# Design review: an antibody Fv against NrdH-redoxin

The target is NrdH-redoxin from Bacillota, a small redox protein of the thioredoxin fold family.

Target sequence: MAHKVEVYVQPGCADCRQAEEFLRELGIPFESYDVTADPEAYDRLVNRYESRVTATVVIDGQVFRGFGRNREAIARALQD

Starting antibody Fv: VH: QVQLVQSGAEVKKPGASVKLSCKASGFTSNNFAISWVRQAPGQGLEWMGEIDQEEGGTNYAQKFQGRVTITADTSTSTAYMELSSLRSEDTAVYYCARGPSFVSDDNTPSFSTPLKSWGQGTLVTVSS VL: DIQMTQSPSSLSASVGDKVTITCHASQGIGFLLAWYQQKPGKAPKPLIYAASKLFSGVPSRFSGGGSGADYTLTISSLQPEDFATYYCQQTLELPLTFGQGTKVEIK

Backbone model:
Amino acid sequence: MAHKVEVYVQPGCADCRQAEEFLRELGIPFESYDVTADPEAYDRLVNRYESRVTATVVIDGQVFRGFGRNREAIARALQD
Amino acid sequence: QVQLVQSGAEVKKPGASVKLSCKASGFTSNNFAISWVRQAPGQGLEWMGEIDQEEGGTNYAQKFQGRVTITADTSTSTAYMELSSLRSEDTAVYYCARGPSFVSDDNTPSFSTPLKSWGQGTLVTVSS
Amino acid sequence: DIQMTQSPSSLSASVGDKVTITCHASQGIGFLLAWYQQKPGKAPKPLIYAASKLFSGVPSRFSGGGSGADYTLTISSLQPEDFATYYCQQTLELPLTFGQGTKVEIK
Repeated sequence: MAHKVEVYVQPGCADCRQAEEFLRELGIPFESYDVTADPEAYDRLVNRYESRVTATVVIDGQVFRGFGRNREAIARALQD
Repeated sequence: QVQLVQSGAEVKKPGASVKLSCKASGFTSNNFAISWVRQAPGQGLEWMGEIDQEEGGTNYAQKFQGRVTITADTSTSTAYMELSSLRSEDTAVYYCARGPSFVSDDNTPSFSTPLKSWGQGTLVTVSS
Repeated sequence: DIQMTQSPSSLSASVGDKVTITCHASQGIGFLLAWYQQKPGKAPKPLIYAASKLFSGVPSRFSGGGSGADYTLTISSLQPEDFATYYCQQTLELPLTFGQGTKVEIK
């Protein structure tokens, strides 16, 4: 089953690099959004997803604030 | 609609402490943070610190480090701010305000945010 | 810490005037700037975030702009309810920092 996966990132974020690498290694398509460069991505993160954390991973609308701290839960969400 | 309702005005002597409350209502989860911002009479806005309502992580402005303690009670959706060793210059209106959720993790950067919803303010007067 | 400097500190204007307030950040902050309106005895009210996006319910006569480290708040046609003090805030990093405020008074 294909998932809609979004990753919200900023420059210099180690957690962000780890999130993207994890998804690439699993062959999961995702969109990556730099919230310091993209006002529309910033708006979605802050207002729609009520987060100011990078990485924030969104899978089919489910919000995970931080990748490393949520790695197991993210992996489980991707198996559905 | 999220609403923030603050405790009533306080009059304190120098050297005392004050503990203010900020009750949040109209939300469906604790996925938000509460900031405390003060305003001395005729002056601008000064951020003091914040707490994440779900995880309890805090950030403090360096000026207030050691004098301010911010706590939360998730069962009552209430944040508290305690300021110790009060001085006359601490006379101000103290606001709580809501922003997006954050985490306390060195590997997971957070950024500053606009404050969307503000409480009505609590006047604290410090005089001898 | 990022210092925010507003100008002017106050201005007098008439209903219908176009009003422009500026805000300078001590370093580049991109689009990460917000504006607030505050009336005496009231909490600040959010107006603009991300430099130019209006918060819900804010009249379209308010607009924001700017680039680099310099930003503007414009009220295209001042209304009686717009006499207030306005604050900018950088939204890049902690600590949250605000400009000193600009008081808009009736002429």

The site centres on a target loop running from Glu50 to Ala55, with Arg52 in the middle. Around it lie a helix bearing Tyr42, Asp43 and Val46, the region around Cys13, and the basic side chains of Arg65 and Arg69. In the starting design, heavy CDR-H3 runs along the central loop and pairs with its backbone, while the light chain meets the helix.

Numbering is sequential along each chain and follows no antibody scheme. All structures and binding effects here are model predictions, and experiments might show something different.

## 1. Heavy p.Arg98Gln

For heavy p.Arg98Gln, the predicted outcome is no real change in affinity. Heavy Arg98, at the base of CDR-H3, forms a salt bridge with target Glu50, whereas the neutral glutamine finds no lasting partner. Elsewhere, heavy Val103 gains contact with target Arg65, and heavy Pro100 loses target Val46. The salt bridge appears dispensable, but removing it brings no benefit, so the starting sequence remains the working design.

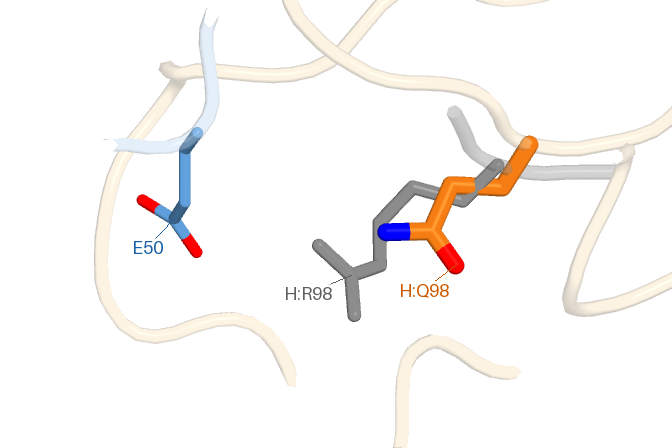
Heavy p.Arg98Gln beside target Glu50, with the old side chain in gray, the new one in orange and the target in blue. These views use one predicted model apiece and draw its polar contacts as dashes; the discussion ignores those that don't recur across predictions.

## 2. Heavy p.Asn31His

The computed outcome of heavy p.Asn31His is essentially unchanged binding. Heavy Asn31, in CDR-H1, rests against target Arg65. Histidine keeps that contact and adds a hydrogen bond, which may do little more than replace one with water. The working design keeps asparagine.

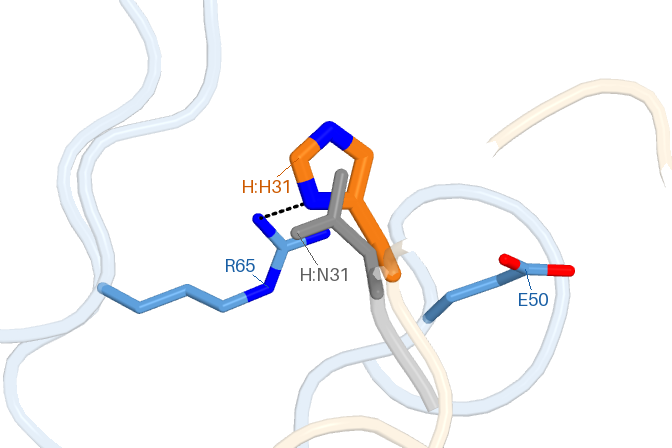
Heavy p.Asn31His with target Glu50 and Arg65.

## 3. Heavy p.Glu50Arg

In the heavy p.Glu50Arg mutant, predicted recognition of the target is far poorer. Heavy Glu50, in CDR-H2, forms a salt bridge with target Arg52. The mutant cannot be placed reliably on the target, so its contacts are unknown. A likely cause is that the charge reversal turns attraction into repulsion at the centre of the site. The mutation is dropped.

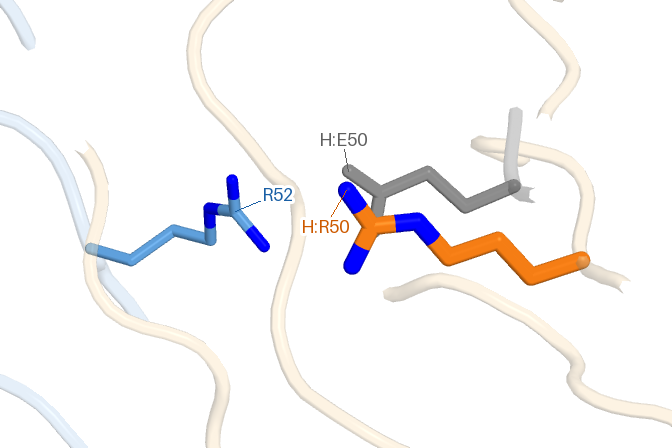
Heavy p.Glu50Arg with target Arg52.

## 4. Heavy p.Pro114Glu

The model suggests that heavy p.Pro114Glu leaves affinity higher than before. Proline at this CDR-H3 position only grazes target Tyr42, while glutamate lies against the tyrosine and hydrogen-bonds to it. Heavy Lys116 also gains a salt bridge with target Glu50. A longer side chain that can accept a bond from the tyrosine hydroxyl plausibly suits this spot, though freeing the backbone from proline may also matter. The mutation enters the working design.

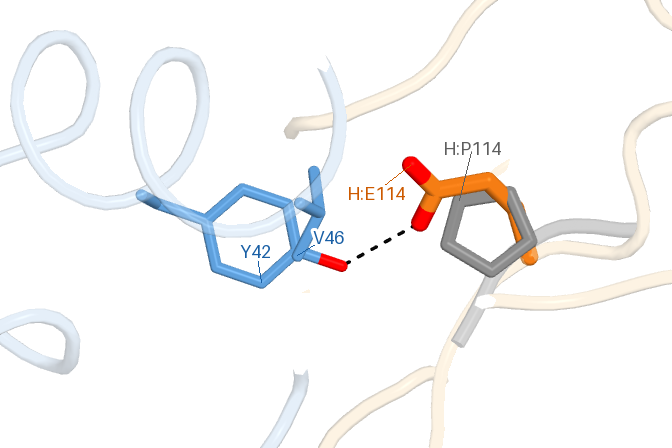
Heavy p.Pro114Glu with target Tyr42 and Val46.

## 5. Heavy p.Phe102Ser

For heavy p.Phe102Ser, the prediction is a loss of affinity. Both residues touch target Arg52 from CDR-H3, but serine offers much less surface than an aromatic ring, which probably makes it a poorer partner for arginine. The salt bridge between heavy Lys116 and target Glu50 also disappears. The working design retains phenylalanine.

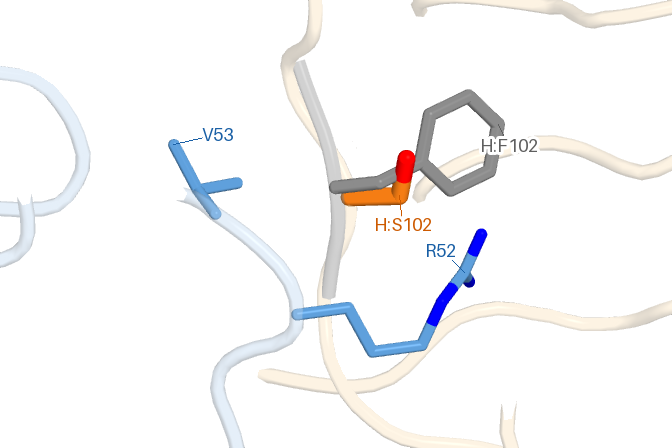
Heavy p.Phe102Ser with target Arg52 and Val53.

## 6. Heavy p.Thr108Ala

The modelled outcome of heavy p.Thr108Ala is no real change in binding. In the working design, this CDR-H3 threonine only brushes target Asp15, Val53, Thr54, Ala55 and Gly66. Alanine settles against target Asp15. The threonine's hydroxyl and methyl groups seem to contribute little, and the mutation is not carried forward.

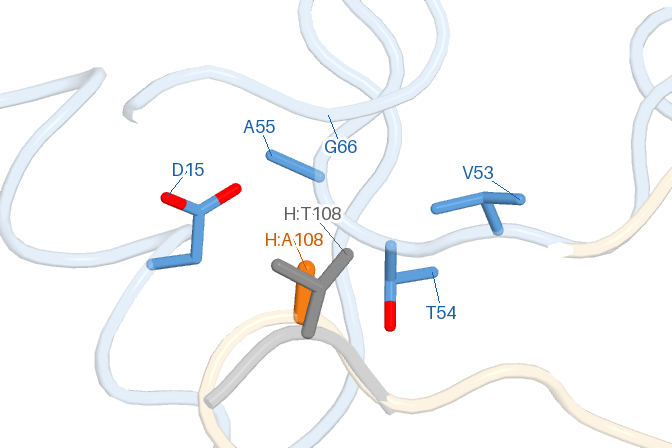
Heavy p.Thr108Ala among target Asp15, Val53, Thr54, Ala55 and Gly66.

## 7. Heavy p.Pro100Lys and p.Phe111Glu

In the mutant combining heavy p.Pro100Lys and p.Phe111Glu, recognition is predicted to be far poorer. Heavy Pro100 sits against target Val46, Glu50, Ser51 and Arg52. Heavy Phe111 nestles among target Tyr42, Leu45, Val46 and Arg52, and its backbone hydrogen-bonds to that arginine.

No dependable bound arrangement emerges for the mutant. Burying charges where nonpolar CDR-H3 side chains fit closely is probably costly, but the effects of the two mutations cannot be separated. Neither is kept.

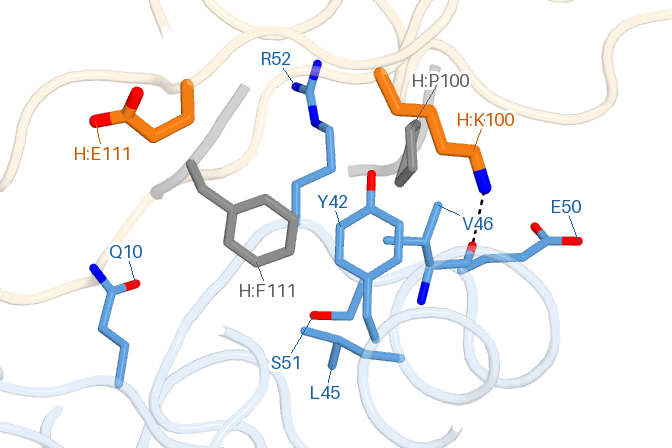
Heavy p.Pro100Lys and p.Phe111Glu with target Gln10, Tyr42, Leu45, Val46, Glu50, Ser51 and Arg52.

## 8. Heavy p.Pro100Ala and p.Ser110Asn

The model suggests that heavy p.Pro100Ala with p.Ser110Asn leaves affinity about where it was. Alanine keeps the proline's contacts with target Ser51 and Arg52 but gives up Val46 and Glu50. Heavy position 110 skims target Arg52 and Val53 with either side chain, and heavy Asp105 gains a salt bridge with target Arg69. A small nonpolar replacement for proline seems tolerable in this pairing, although losses and gains could be cancelling. The working design is unchanged.

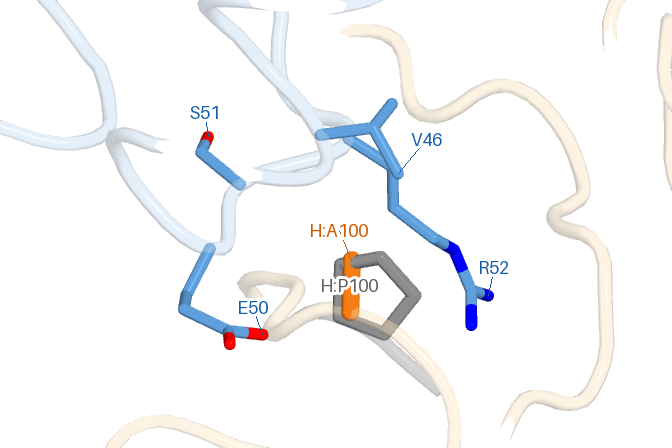
Heavy p.Pro100Ala with target Val46, Glu50, Ser51 and Arg52.

## 9. Heavy p.Arg98His

For heavy p.Arg98His, the predicted outcome is about the same affinity. Histidine makes no persistent target contact, and target Glu50 loses its salt bridges to both heavy Arg98 and heavy Lys116. Together with the glutamine mutant, this suggests that charge pairing with target Glu50 adds little. It also makes the missing ring the likelier explanation for heavy p.Phe102Ser. Arginine stays in the working design.

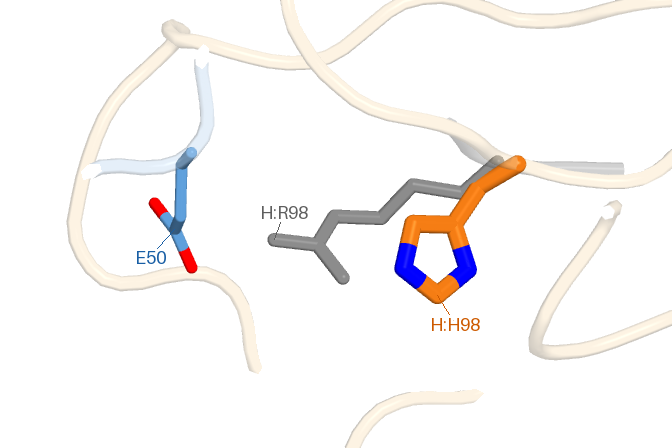
Heavy p.Arg98His with target Glu50.

## 10. Heavy p.Thr113Met

The computed outcome of heavy p.Thr113Met is a large loss of binding. This CDR-H3 threonine lies against target Arg52, and methionine extends to Tyr42 and Val46 as well. Light Thr91 gains a hydrogen bond to target Tyr42. However, heavy Pro100 loses contact with target Arg52, and heavy Phe111 with target Val46. The longer side chain may win its contacts by crowding well-placed neighbours. The working design keeps threonine.

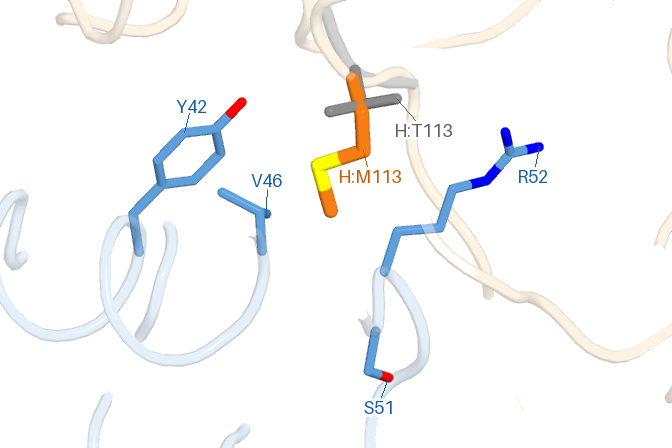
Heavy p.Thr113Met with target Tyr42, Val46, Ser51 and Arg52.

## 11. Heavy p.Pro109Ile

In the heavy p.Pro109Ile mutant, predicted recognition of the target is better. Like proline, isoleucine at this CDR-H3 position touches target Gln10 and Cys13 and pairs backbone to backbone with Thr54, although another hydrogen bond to Thr54 is lost. Nearby, heavy Asn107 closes against target Ala14 and Asp15, and heavy Asp105 forms a salt bridge with target Arg69.

Isoleucine may preserve the nonpolar contact while letting the loop settle more closely. The same salt bridge arises in mutant 8 without a predicted gain, so it is unlikely to be the whole explanation. The mutation joins the working design.

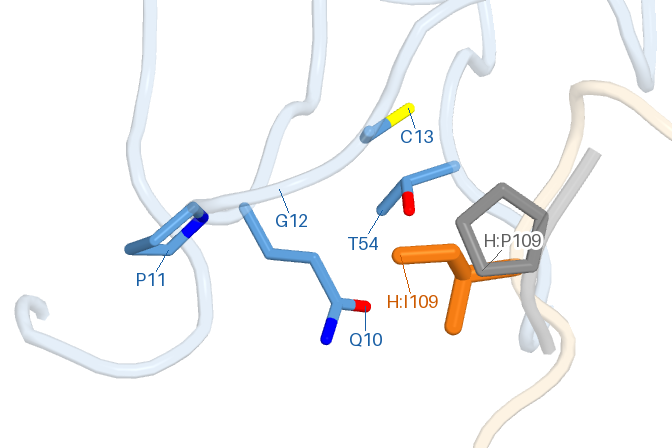
Heavy p.Pro109Ile with target Gln10, Pro11, Gly12, Cys13 and Thr54.

## 12. Heavy p.Val103Ile and light p.Leu32Lys

According to the model, heavy p.Val103Ile with light p.Leu32Lys leaves affinity much as before. The larger CDR-H3 isoleucine adds target Arg65 to the valine's contacts with Val53 and Arg69. In CDR-L1, lysine keeps target Tyr42 but loses Thr36.

Elsewhere, heavy Ile109 regains a hydrogen bond to target Thr54, and heavy Phe111 reaches target Val35 and Val53. Heavy Ser101 loses its backbone bond to target Glu50 and its contact with Arg65, and heavy Asn107 loses target Ala14. These shifts may roughly balance, and neither mutation is adopted.

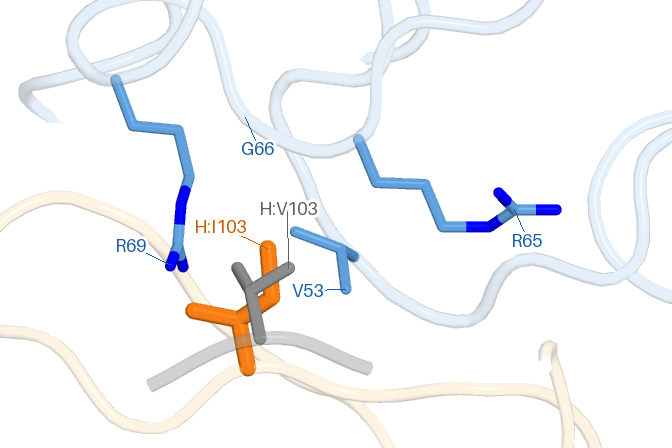
Heavy p.Val103Ile with target Val53, Arg65, Gly66 and Arg69.

## 13. Heavy p.Pro100Ala and p.Ser101Thr

For heavy p.Pro100Ala with p.Ser101Thr, the prediction is a loss of affinity. Alanine still touches target Val46, Glu50 and Ser51, and now meets Arg52 through a backbone hydrogen bond. Threonine preserves the serine's backbone bonds to target Glu50 and Arg52 and its contact with Arg65. Heavy Phe111 gains target Val35, while heavy Thr113 loses a hydrogen bond that it makes to target Tyr42 in the working design.

These contacts do not clearly explain the result. The tolerance of alanine in mutant 8 casts some suspicion on threonine, but both the accompanying mutation and the background differ. The pair is set aside.

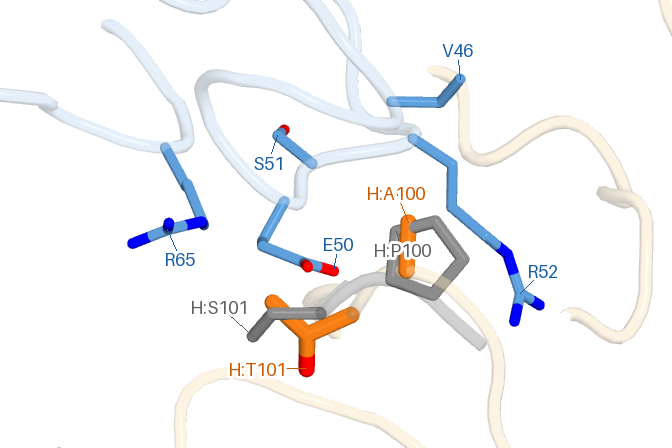
Heavy p.Pro100Ala and p.Ser101Thr with target Val46, Glu50, Ser51, Arg52 and Arg65.

## 14. Heavy p.Phe111Tyr and light p.Tyr49Glu

The modelled outcome of heavy p.Phe111Tyr with light p.Tyr49Glu is a large loss of binding. The new heavy tyrosine holds on to target Arg52 but exchanges Tyr42, Leu45 and Val46 for Gln10, Val35 and Thr36, hydrogen-bonding to Gln10. Light Tyr49, a framework residue, touches and hydrogen-bonds to target Asp43. Its replacement bonds to target Asn47 and puts a negative charge close to Asp43.

Light Lys53 gains a salt bridge with target Asp43 but loses Pro39. The bonds from heavy Thr113 to target Tyr42 and from heavy Lys116 to target Glu50 also go. Charge repulsion, the ring's departure from its nonpolar patch, or both could be responsible. Neither mutation is kept.

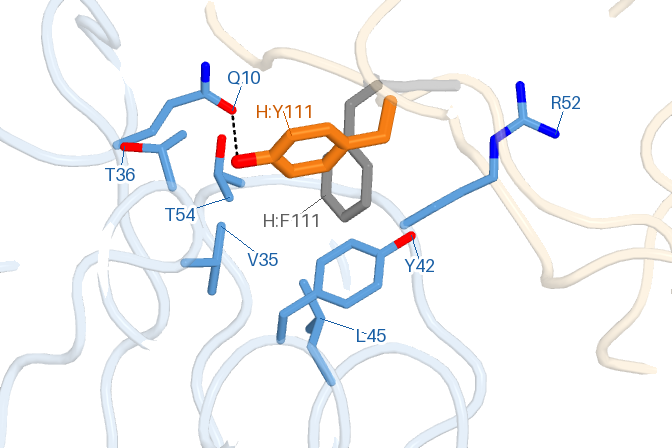
Heavy p.Phe111Tyr with target Gln10, Val35, Thr36, Tyr42, Leu45, Arg52 and Thr54.

## 15. Heavy p.Asn31Ala and p.Gly99Ser

In the mutant combining heavy p.Asn31Ala and p.Gly99Ser, recognition is predicted to be better. Where asparagine rests against target Arg65, alanine only grazes that residue and target Glu50. In CDR-H3, serine makes faint contact with target Arg52, whereas glycine has no regular partner. Heavy Phe111 gains target Val53, and heavy Thr113 loses its hydrogen bond to target Tyr42.

The contacts offer little explanation. Replacing glycine might steady the loop, but neither mutation can be credited alone. Both enter the working design.

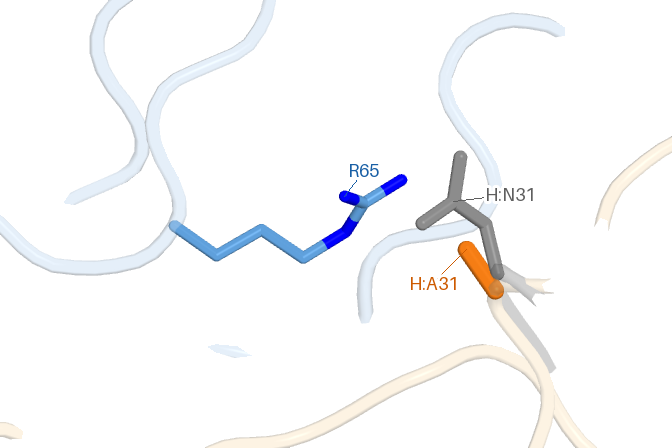
Heavy p.Asn31Ala with target Arg65.

## The resulting design

The best design carries heavy p.Asn31Ala, p.Gly99Ser, p.Pro109Ile and p.Pro114Glu, with the light chain unchanged. It is predicted to bind far better than the start, and its interface is modelled with confidence.

Final sequence: VH: QVQLVQSGAEVKKPGASVKLSCKASGFTSNAFAISWVRQAPGQGLEWMGEIDQEEGGTNYAQKFQGRVTITADTSTSTAYMELSSLRSEDTAVYYCARSPSFVSDDNTISFSTELKSWGQGTLVTVSS VL: DIQMTQSPSSLSASVGDKVTITCHASQGIGFLLAWYQQKPGKAPKPLIYAASKLFSGVPSRFSGGGSGADYTLTISSLQPEDFATYYCQQTLELPLTFGQGTKVEIK

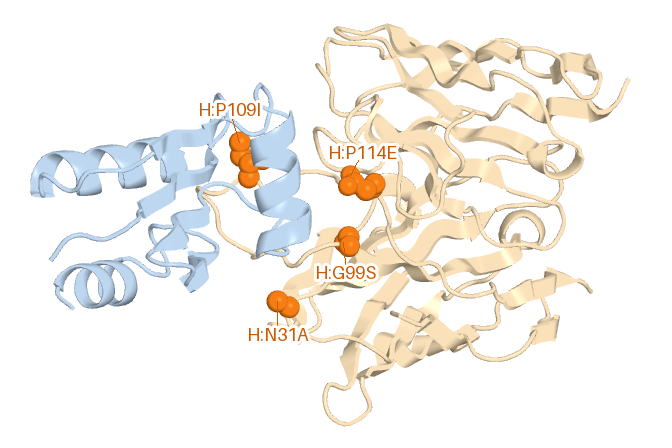
The whole final complex, with the target in pale blue, the binder in pale orange and the side chains that differ from the start as orange spheres.

## What this target wants from a binder

The predictions favor a binder built around target Arg52, with an acidic side chain at heavy 50, an aromatic ring at heavy 102 and a compact residue such as threonine at heavy 113. The backbone at heavy 101, 109 and 111 pairs with the target's central loop. Heavy Pro100 and Phe111 cover the nonpolar surface around target Val46, and light Tyr49 partners target Asp43, although these binder positions are tested only in double mutants.

Predicted gains come from glutamate at heavy 114, facing target Tyr42, from isoleucine at heavy 109, beside target Cys13, and from heavy Ala31 and Ser99 together. Heavy 98 and 108 appear tolerant of the replacements tried.

The predictions argue against a positive charge facing target Arg52, a small polar residue at heavy 102 and a long side chain at heavy 113. With less certainty, they also discourage charges at heavy 100 and 111, a hydroxyl on the heavy 111 ring, and an acid beside target Asp43.